# Binder mutations against a molybdate transport ATP-binding protein

A phenylalanine sits on a loop of the target, with leucines and a proline for neighbours, offering a greasy surface to an approaching helix. The target is the molybdate transport system ATP-binding protein from Alphaproteobacteria, and the binder is a 64-residue, three-helix miniprotein.

Target: MSGGRAMIEVDIVKRQGGFTLDVAFAAPAAGILGLVGPSGAGKSTLVACLAGHDRPDTGRIAVRGRPLFDHRRNTHVRPAERGIGVVFQDGLLFPHLSVRANLRYGARPGDPAFEARVVDILDLGPLLGRRPGGLSGGERQRVALGRAVLARPALLLLDEPLSGLDEARRAEAMRLIERLRDEAQTPMVFISHAAEEIRRLADRVLTLRAGRICADQSSAGPVDAGGLRLSPKPVCGRTRPKTAPGARTRAGSGPRTGSGTDAATGHRRPSSAPGACVGETAPWT

Starting binder: MKTDKETERQLKHLISEFIRATGSDPEEVRRKVFRALKNSPQFSHLSAEDLTRKIREYVREFMR

Structure prediction before any mutation:
């Protein structure tokens, strides 16, 4: 079952104003996938499409073998049914519920030991009776992380979770995220504009620029004196996805046709990605 | 600085969470969401009319 088991598979185009998101990648639904890029690169559009808050114009999304979007089959799973959690930097909580009620909102029943471990990891015990209005930003973020993890999502999206934190608090948040990854075994996508921070956490990093994936790098850690460095997969702005290069476990292709960005910088020759996940061979559903 | 786009993302997320936990009645979802968010600091930059309109739109969109 190694390699190619449960996957996150994305091959979509979404035009939005003068901007086009045109991305294709496949990644294991395990560990932490980094998604980095500057403001305006399309990170939030991709997050919205994954979560079902926006509909792509064309293409396909599948998570752990379950199709969430497929324009050719008229599939668009409702956001609430996707099993995708999202954590925003602001610690977005239900303001009318206590911390305890927030943590349990949508949580899977019948696992008090897991709840206890998450509460312990995030140091939430002293906060349980309080309301969000009385919490610091860091405390709200920890509650939001706990709520999202306790829902046992199929995929967790961490959207700029370190933004606005000073250096000491960033390091603390990163350690908490690592511990949650290990405890929950929930696949995560860590979205950030700061590539240096994400290298510590992510097993693989996709760089998004102008709506396209322009780099795809496995995070193998520092190379020792005689070791091999994992080569990042080069990404042209218009790839040739007809032959699914890396479509099995790697991103690095984009739609060949319909690419609307004539940002046609010499670096971007993306091509449209075919519906690489058309056959729902889903060993993980 | 919270943009209109960020506000929409956050509101859509909360609405989807309400739906997941509340079930399939759109009117009940809309009432619960409005009651929870009408005095929320996270959305205080929206007028009551704008908030109501966005909630109605997104609940309909997400529940068909």

That phenylalanine is the target's F94. Each round mutates the current lead, the best binder so far. All structures, and all verdicts on whether binding strengthens, weakens or holds, come from computation rather than measurement.

## Round 1: K to H at position 5

What does histidine do early in helix 1?

Prediction: Affinity holds about level. Lysine only grazes the target's Q16 and histidine finds no lasting partner, so little seems to be at stake.

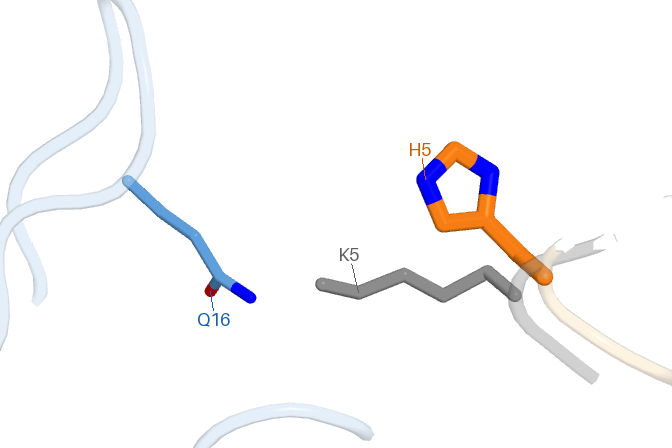
K to H at position 5 near Q16, with the old side chain gray, the new one orange and target residues blue. Dashes in these pictures mark polar contacts in a single prediction; the text follows the consensus of the predictions, so the two can differ.

## Round 2: A to M at position 21, F to W at position 62

How do bulkier residues fare in helices 1 and 3?

Prediction: Affinity falls. Methionine meets the target's Y105 as alanine does. Tryptophan keeps the target's H53 and P79 and adds a backbone hydrogen bond to its R78, but binder I19 loses target A80. Neither mutation can be blamed individually.

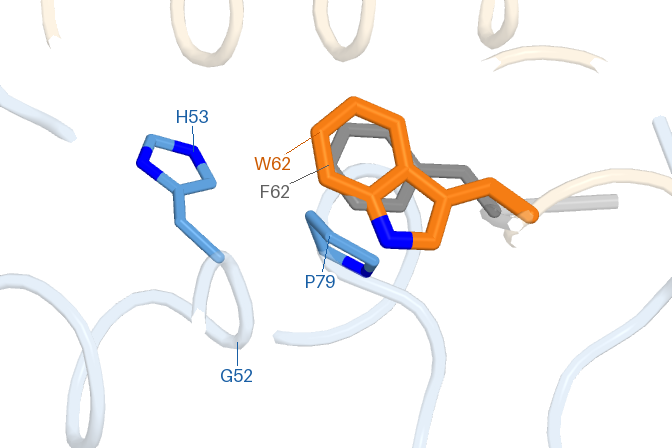
F to W at position 62, with target G52, H53 and P79.

## Round 3: H to Y at position 13

What follows from a longer aromatic midway along helix 1?

Prediction: Affinity rises, and this becomes the current lead. Like histidine, tyrosine rests against the target's H53, V86 and F88 and hydrogen-bonds to the V86 backbone. It also reaches target L92 and hydrogen-bonds to R147, suggesting that a hydroxyl-tipped ring suits this partly greasy, partly polar spot.

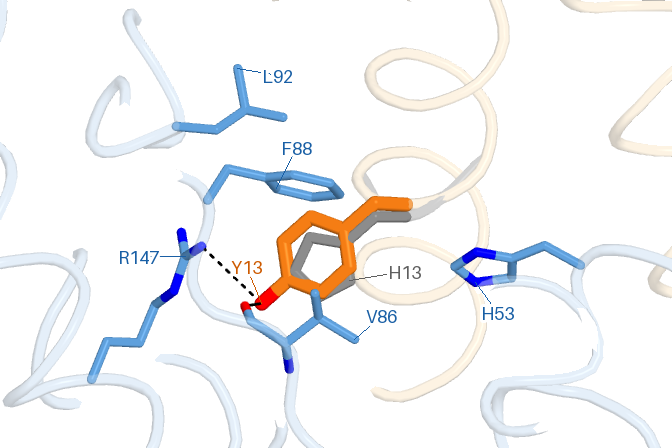
H to Y at position 13, with target H53, V86, F88, L92 and R147.

## Round 4: L to F at position 14, S to T at position 16

What happens when both helix 1 residues grow?

Prediction: Affinity rises, and both mutations join the current lead. Phenylalanine adds the target's L93 to leucine's partners, L92 and F94. Threonine keeps serine's hydrogen bond to target H53 and also touches P79 and A80. The binder resettles, and its K12 and R20 lose hydrogen bonds to the target backbone. Extra nonpolar contact plausibly outweighs that, though the credit cannot be divided.

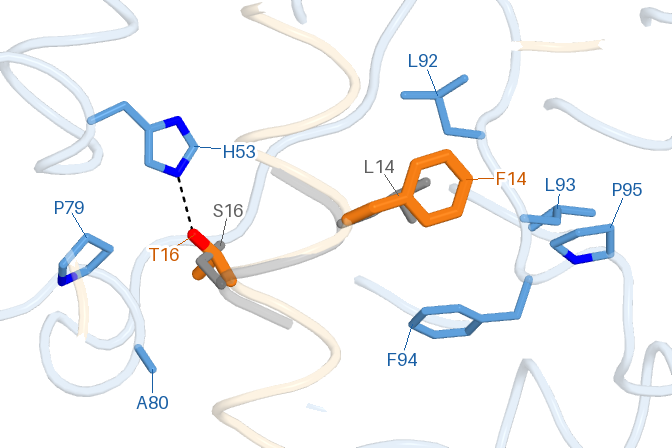
L to F at position 14 and S to T at position 16, with target H53, P79, A80 and L92 to P95.

## Round 5: Y to R at position 13

How does arginine compare with the ring?

Prediction: Affinity falls sharply. Tyrosine lies against the target's H53, V86 and F88, whereas the arginine variant yields no reliable binding arrangement. A flexible positive side chain probably suits neither these surfaces nor the target's nearby R147.

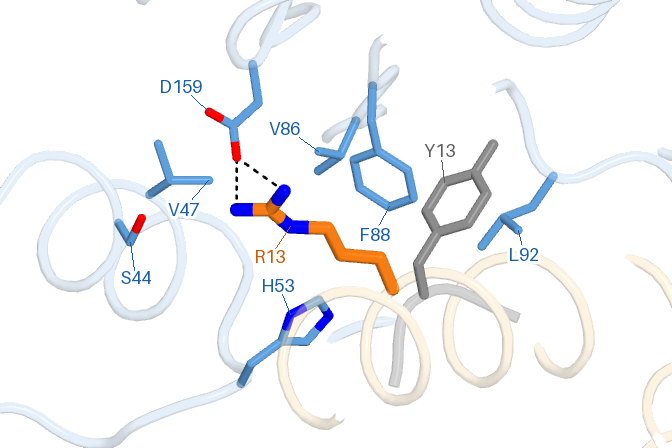
Y to R at position 13, with target residues including H53, V86, F88 and L92.

## Round 6: R to Q at position 9

What does removing this helix 1 charge do?

Prediction: Affinity is essentially unchanged, and the current lead stays. Arginine touches the target's S44 and forms a salt bridge with D159, while glutamine leans on target F88. Either the new contact compensates or the bridge contributes little.

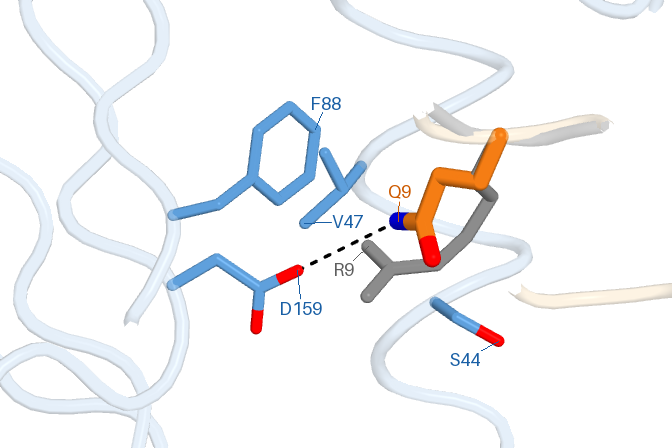
R to Q at position 9, with target S44, F88 and D159.

## Round 7: R to Q at position 9, F to Y at position 62

How does that glutamine combine with a hydroxyl in helix 3?

Prediction: Affinity falls. Glutamine again trades the target's S44 and D159 for F88. Tyrosine retains target H53 and P79 and hydrogen-bonds to the H53 backbone. Binder K5 and R20 gain hydrogen bonds, but M63 loses its backbone bond to target R78. Since glutamine alone is neutral, tyrosine is the likelier cause.

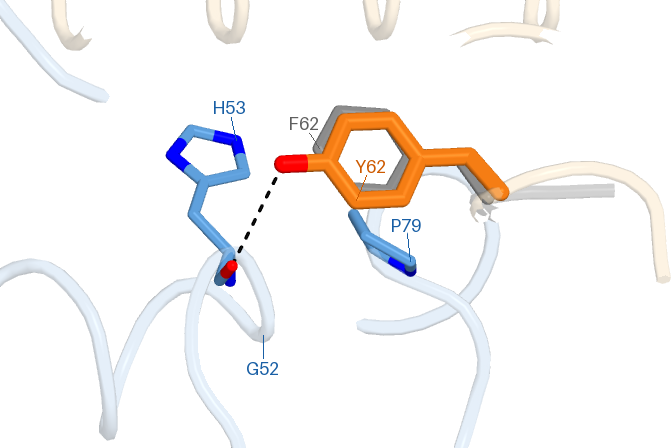
F to Y at position 62, with target G52, H53 and P79.

## Round 8: R to S at position 9

What about a much shorter side chain here?

Prediction: Affinity stays about the same, so arginine remains. Serine gives up the target's S44 and D159 and only brushes F88, while binder K12 regains its hydrogen bond to the target's H53 backbone. The salt bridge looks dispensable.

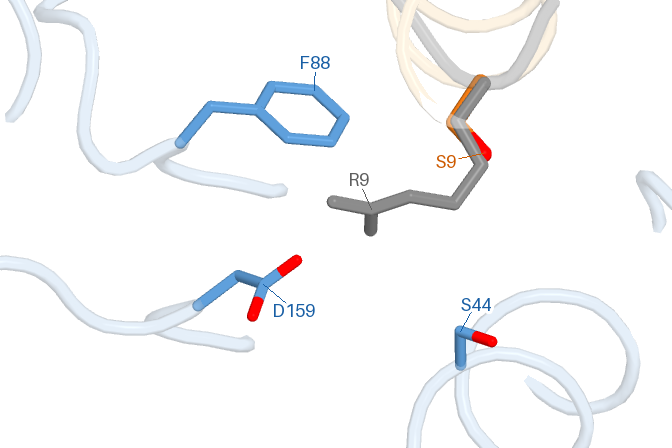
R to S at position 9, with target S44, F88 and D159.

## Round 9: R to F at position 20, F to L at position 62

What if helix 1 gains a ring and helix 3 loses one?

Prediction: Affinity falls steeply. Arginine skims the target's P79, A80 and I84, whereas the new phenylalanine meets A151. Leucine keeps target H53 and P79. The binder moves: its E17 leaves target F94 for a salt bridge with R147, its F43 reaches target L92, and its Q10 loses the hydrogen bond to target D90. This rearrangement may be the cost, and either mutation could drive it.

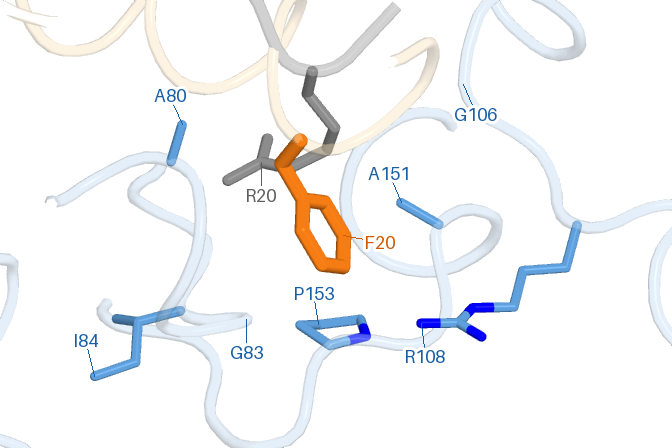
R to F at position 20, with target residues including A80, I84 and A151.

## Round 10: E to D at position 17

What does a shorter acid do in helix 1?

Prediction: There is a large fall in affinity. Glutamate lies against the target's F94, but aspartate only grazes target R147, and the binder repositions. With charge unchanged, the likely causes are shorter reach and aspartate's poorer fit in helices.

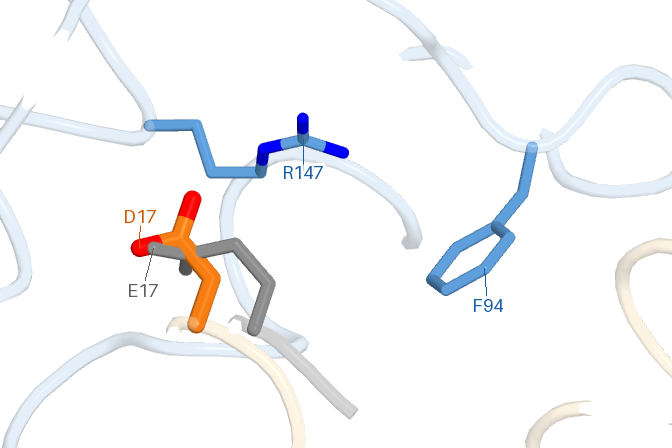
E to D at position 17, with target F94 and R147.

## Round 11: K to Y at position 2, F to W at position 62

How do aromatics fare in the opening loop and helix 3?

Prediction: Affinity falls markedly. Lysine hardly reaches the target's D90, and tyrosine has no stable partner. Tryptophan keeps target H53 and P79, while binder M63 loses its backbone bond to target R78. These modest changes do not explain so large a drop.

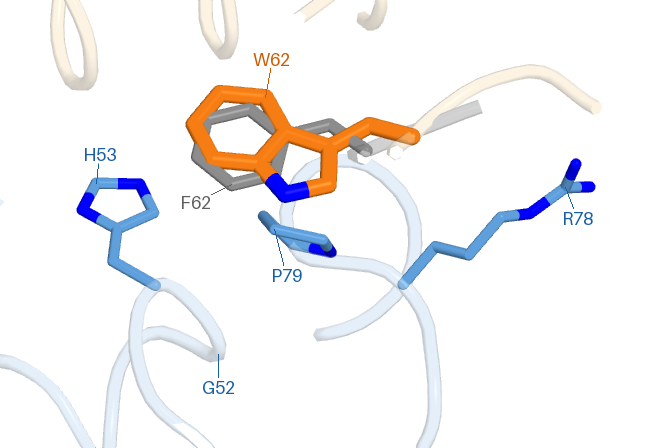
F to W at position 62, with target G52, H53, R78 and P79.

## Round 12: K to E at position 12, Y to F at position 13

What comes of reversing a charge and removing a hydroxyl in helix 1?

Prediction: Affinity falls. Glutamate still touches the target's H53 but lacks lysine's salt bridge to D54, which may repel it. Phenylalanine keeps target F88 and exchanges H53 and V86 for L92. The binder slides, bringing target R147 into a salt bridge with binder E17 but close to the like-charged R20. Both mutations may contribute.

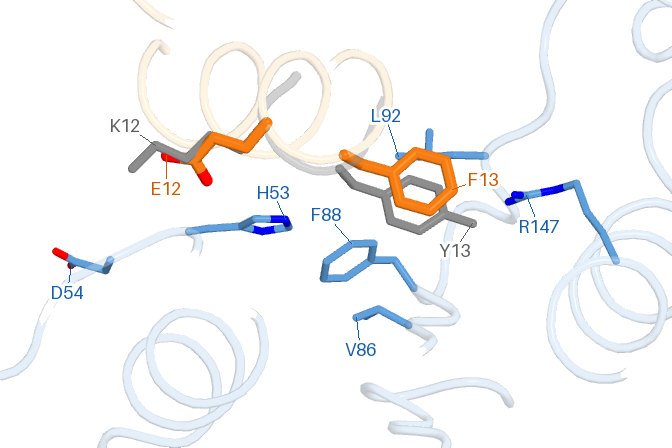
K to E at position 12 and Y to F at position 13, with target residues including H53, D54, F88 and L92.

## Round 13: T to H at position 22

What does a polar ring do late in helix 1?

Prediction: Affinity rises, giving a new current lead. Threonine scarcely meets the target's Y105, while histidine both rests against it and hydrogen-bonds to it, a plausible source of the gain. As the binder adjusts, its R9 switches from target D159 to D90, its Y13 trades target V86 for R147, and its K12 bonds to the target's H53 backbone.

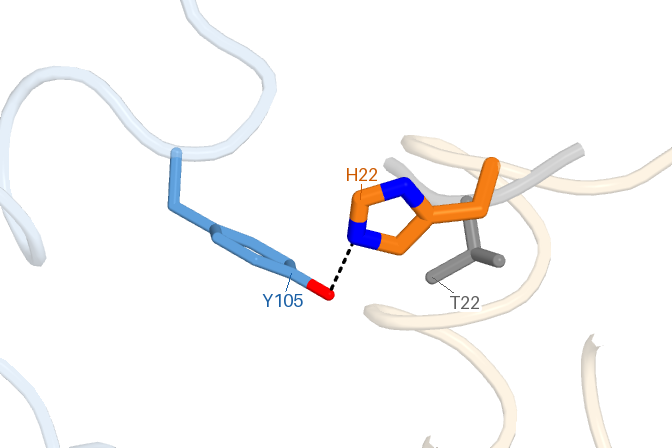
T to H at position 22, with target Y105.

## Round 14: K to Q at position 12

How does a neutral amide compare with lysine?

Prediction: Affinity falls. Glutamine still touches the target's H53 but loses both the hydrogen bond to its backbone and the salt bridge to target D54. Binder R9 returns to target D159, and Y13 regains target V86. Together with round 12, this suggests that the positive charge matters.

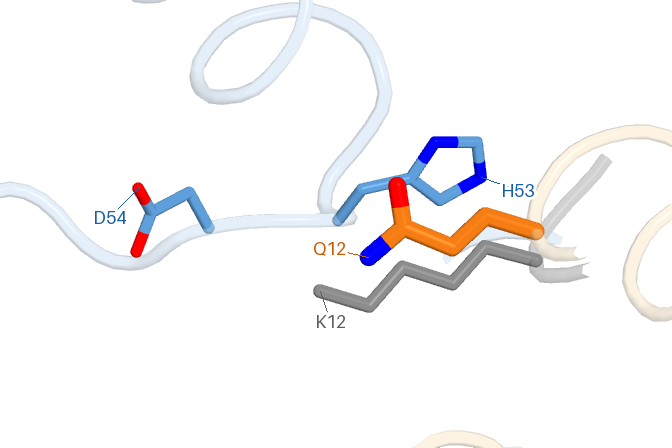
K to Q at position 12, with target H53 and D54.

## What this target wants

The best design comes from round 13 and carries Y13, F14, T16 and H22. Its predicted affinity is far above the starting binder's, and its interface is modelled with confidence.

Final binder: MKTDKETERQLKYFITEFIRAHGSDPEEVRRKVFRALKNSPQFSHLSAEDLTRKIREYVREFMR

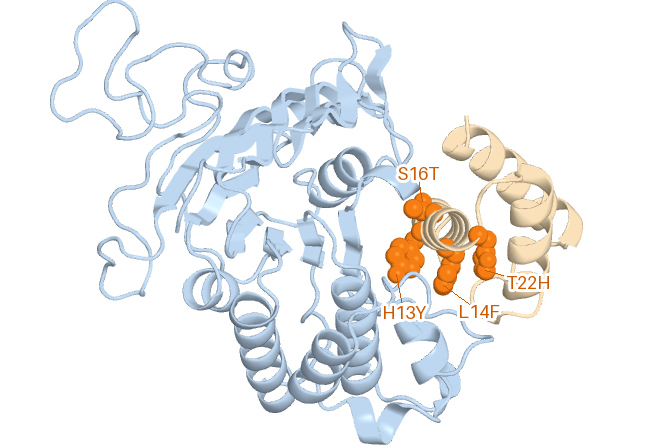
The final complex, with the target pale blue, the binder pale orange and side chains that differ from the start as orange spheres.

The predictions favor an interface carried by helix 1. They prefer tyrosine at position 13, against the target's F88, L92 and R147, and a polar ring at 22, against target Y105. As a pair, they favor phenylalanine at 14, on the target's L92 to F94, and threonine at 16, beside its H53, P79 and A80. They also favor a positive charge at 12 for target D54 and glutamate's length at 17 for target F94. Positions 5 and 9 tolerate the substitutions tried.

The predictions argue against arginine at 13, aspartate at 17, and glutamate or glutamine at 12. Phenylalanine is the safer choice at 62, where every replacement accompanies lower predicted affinity, although none is tested alone.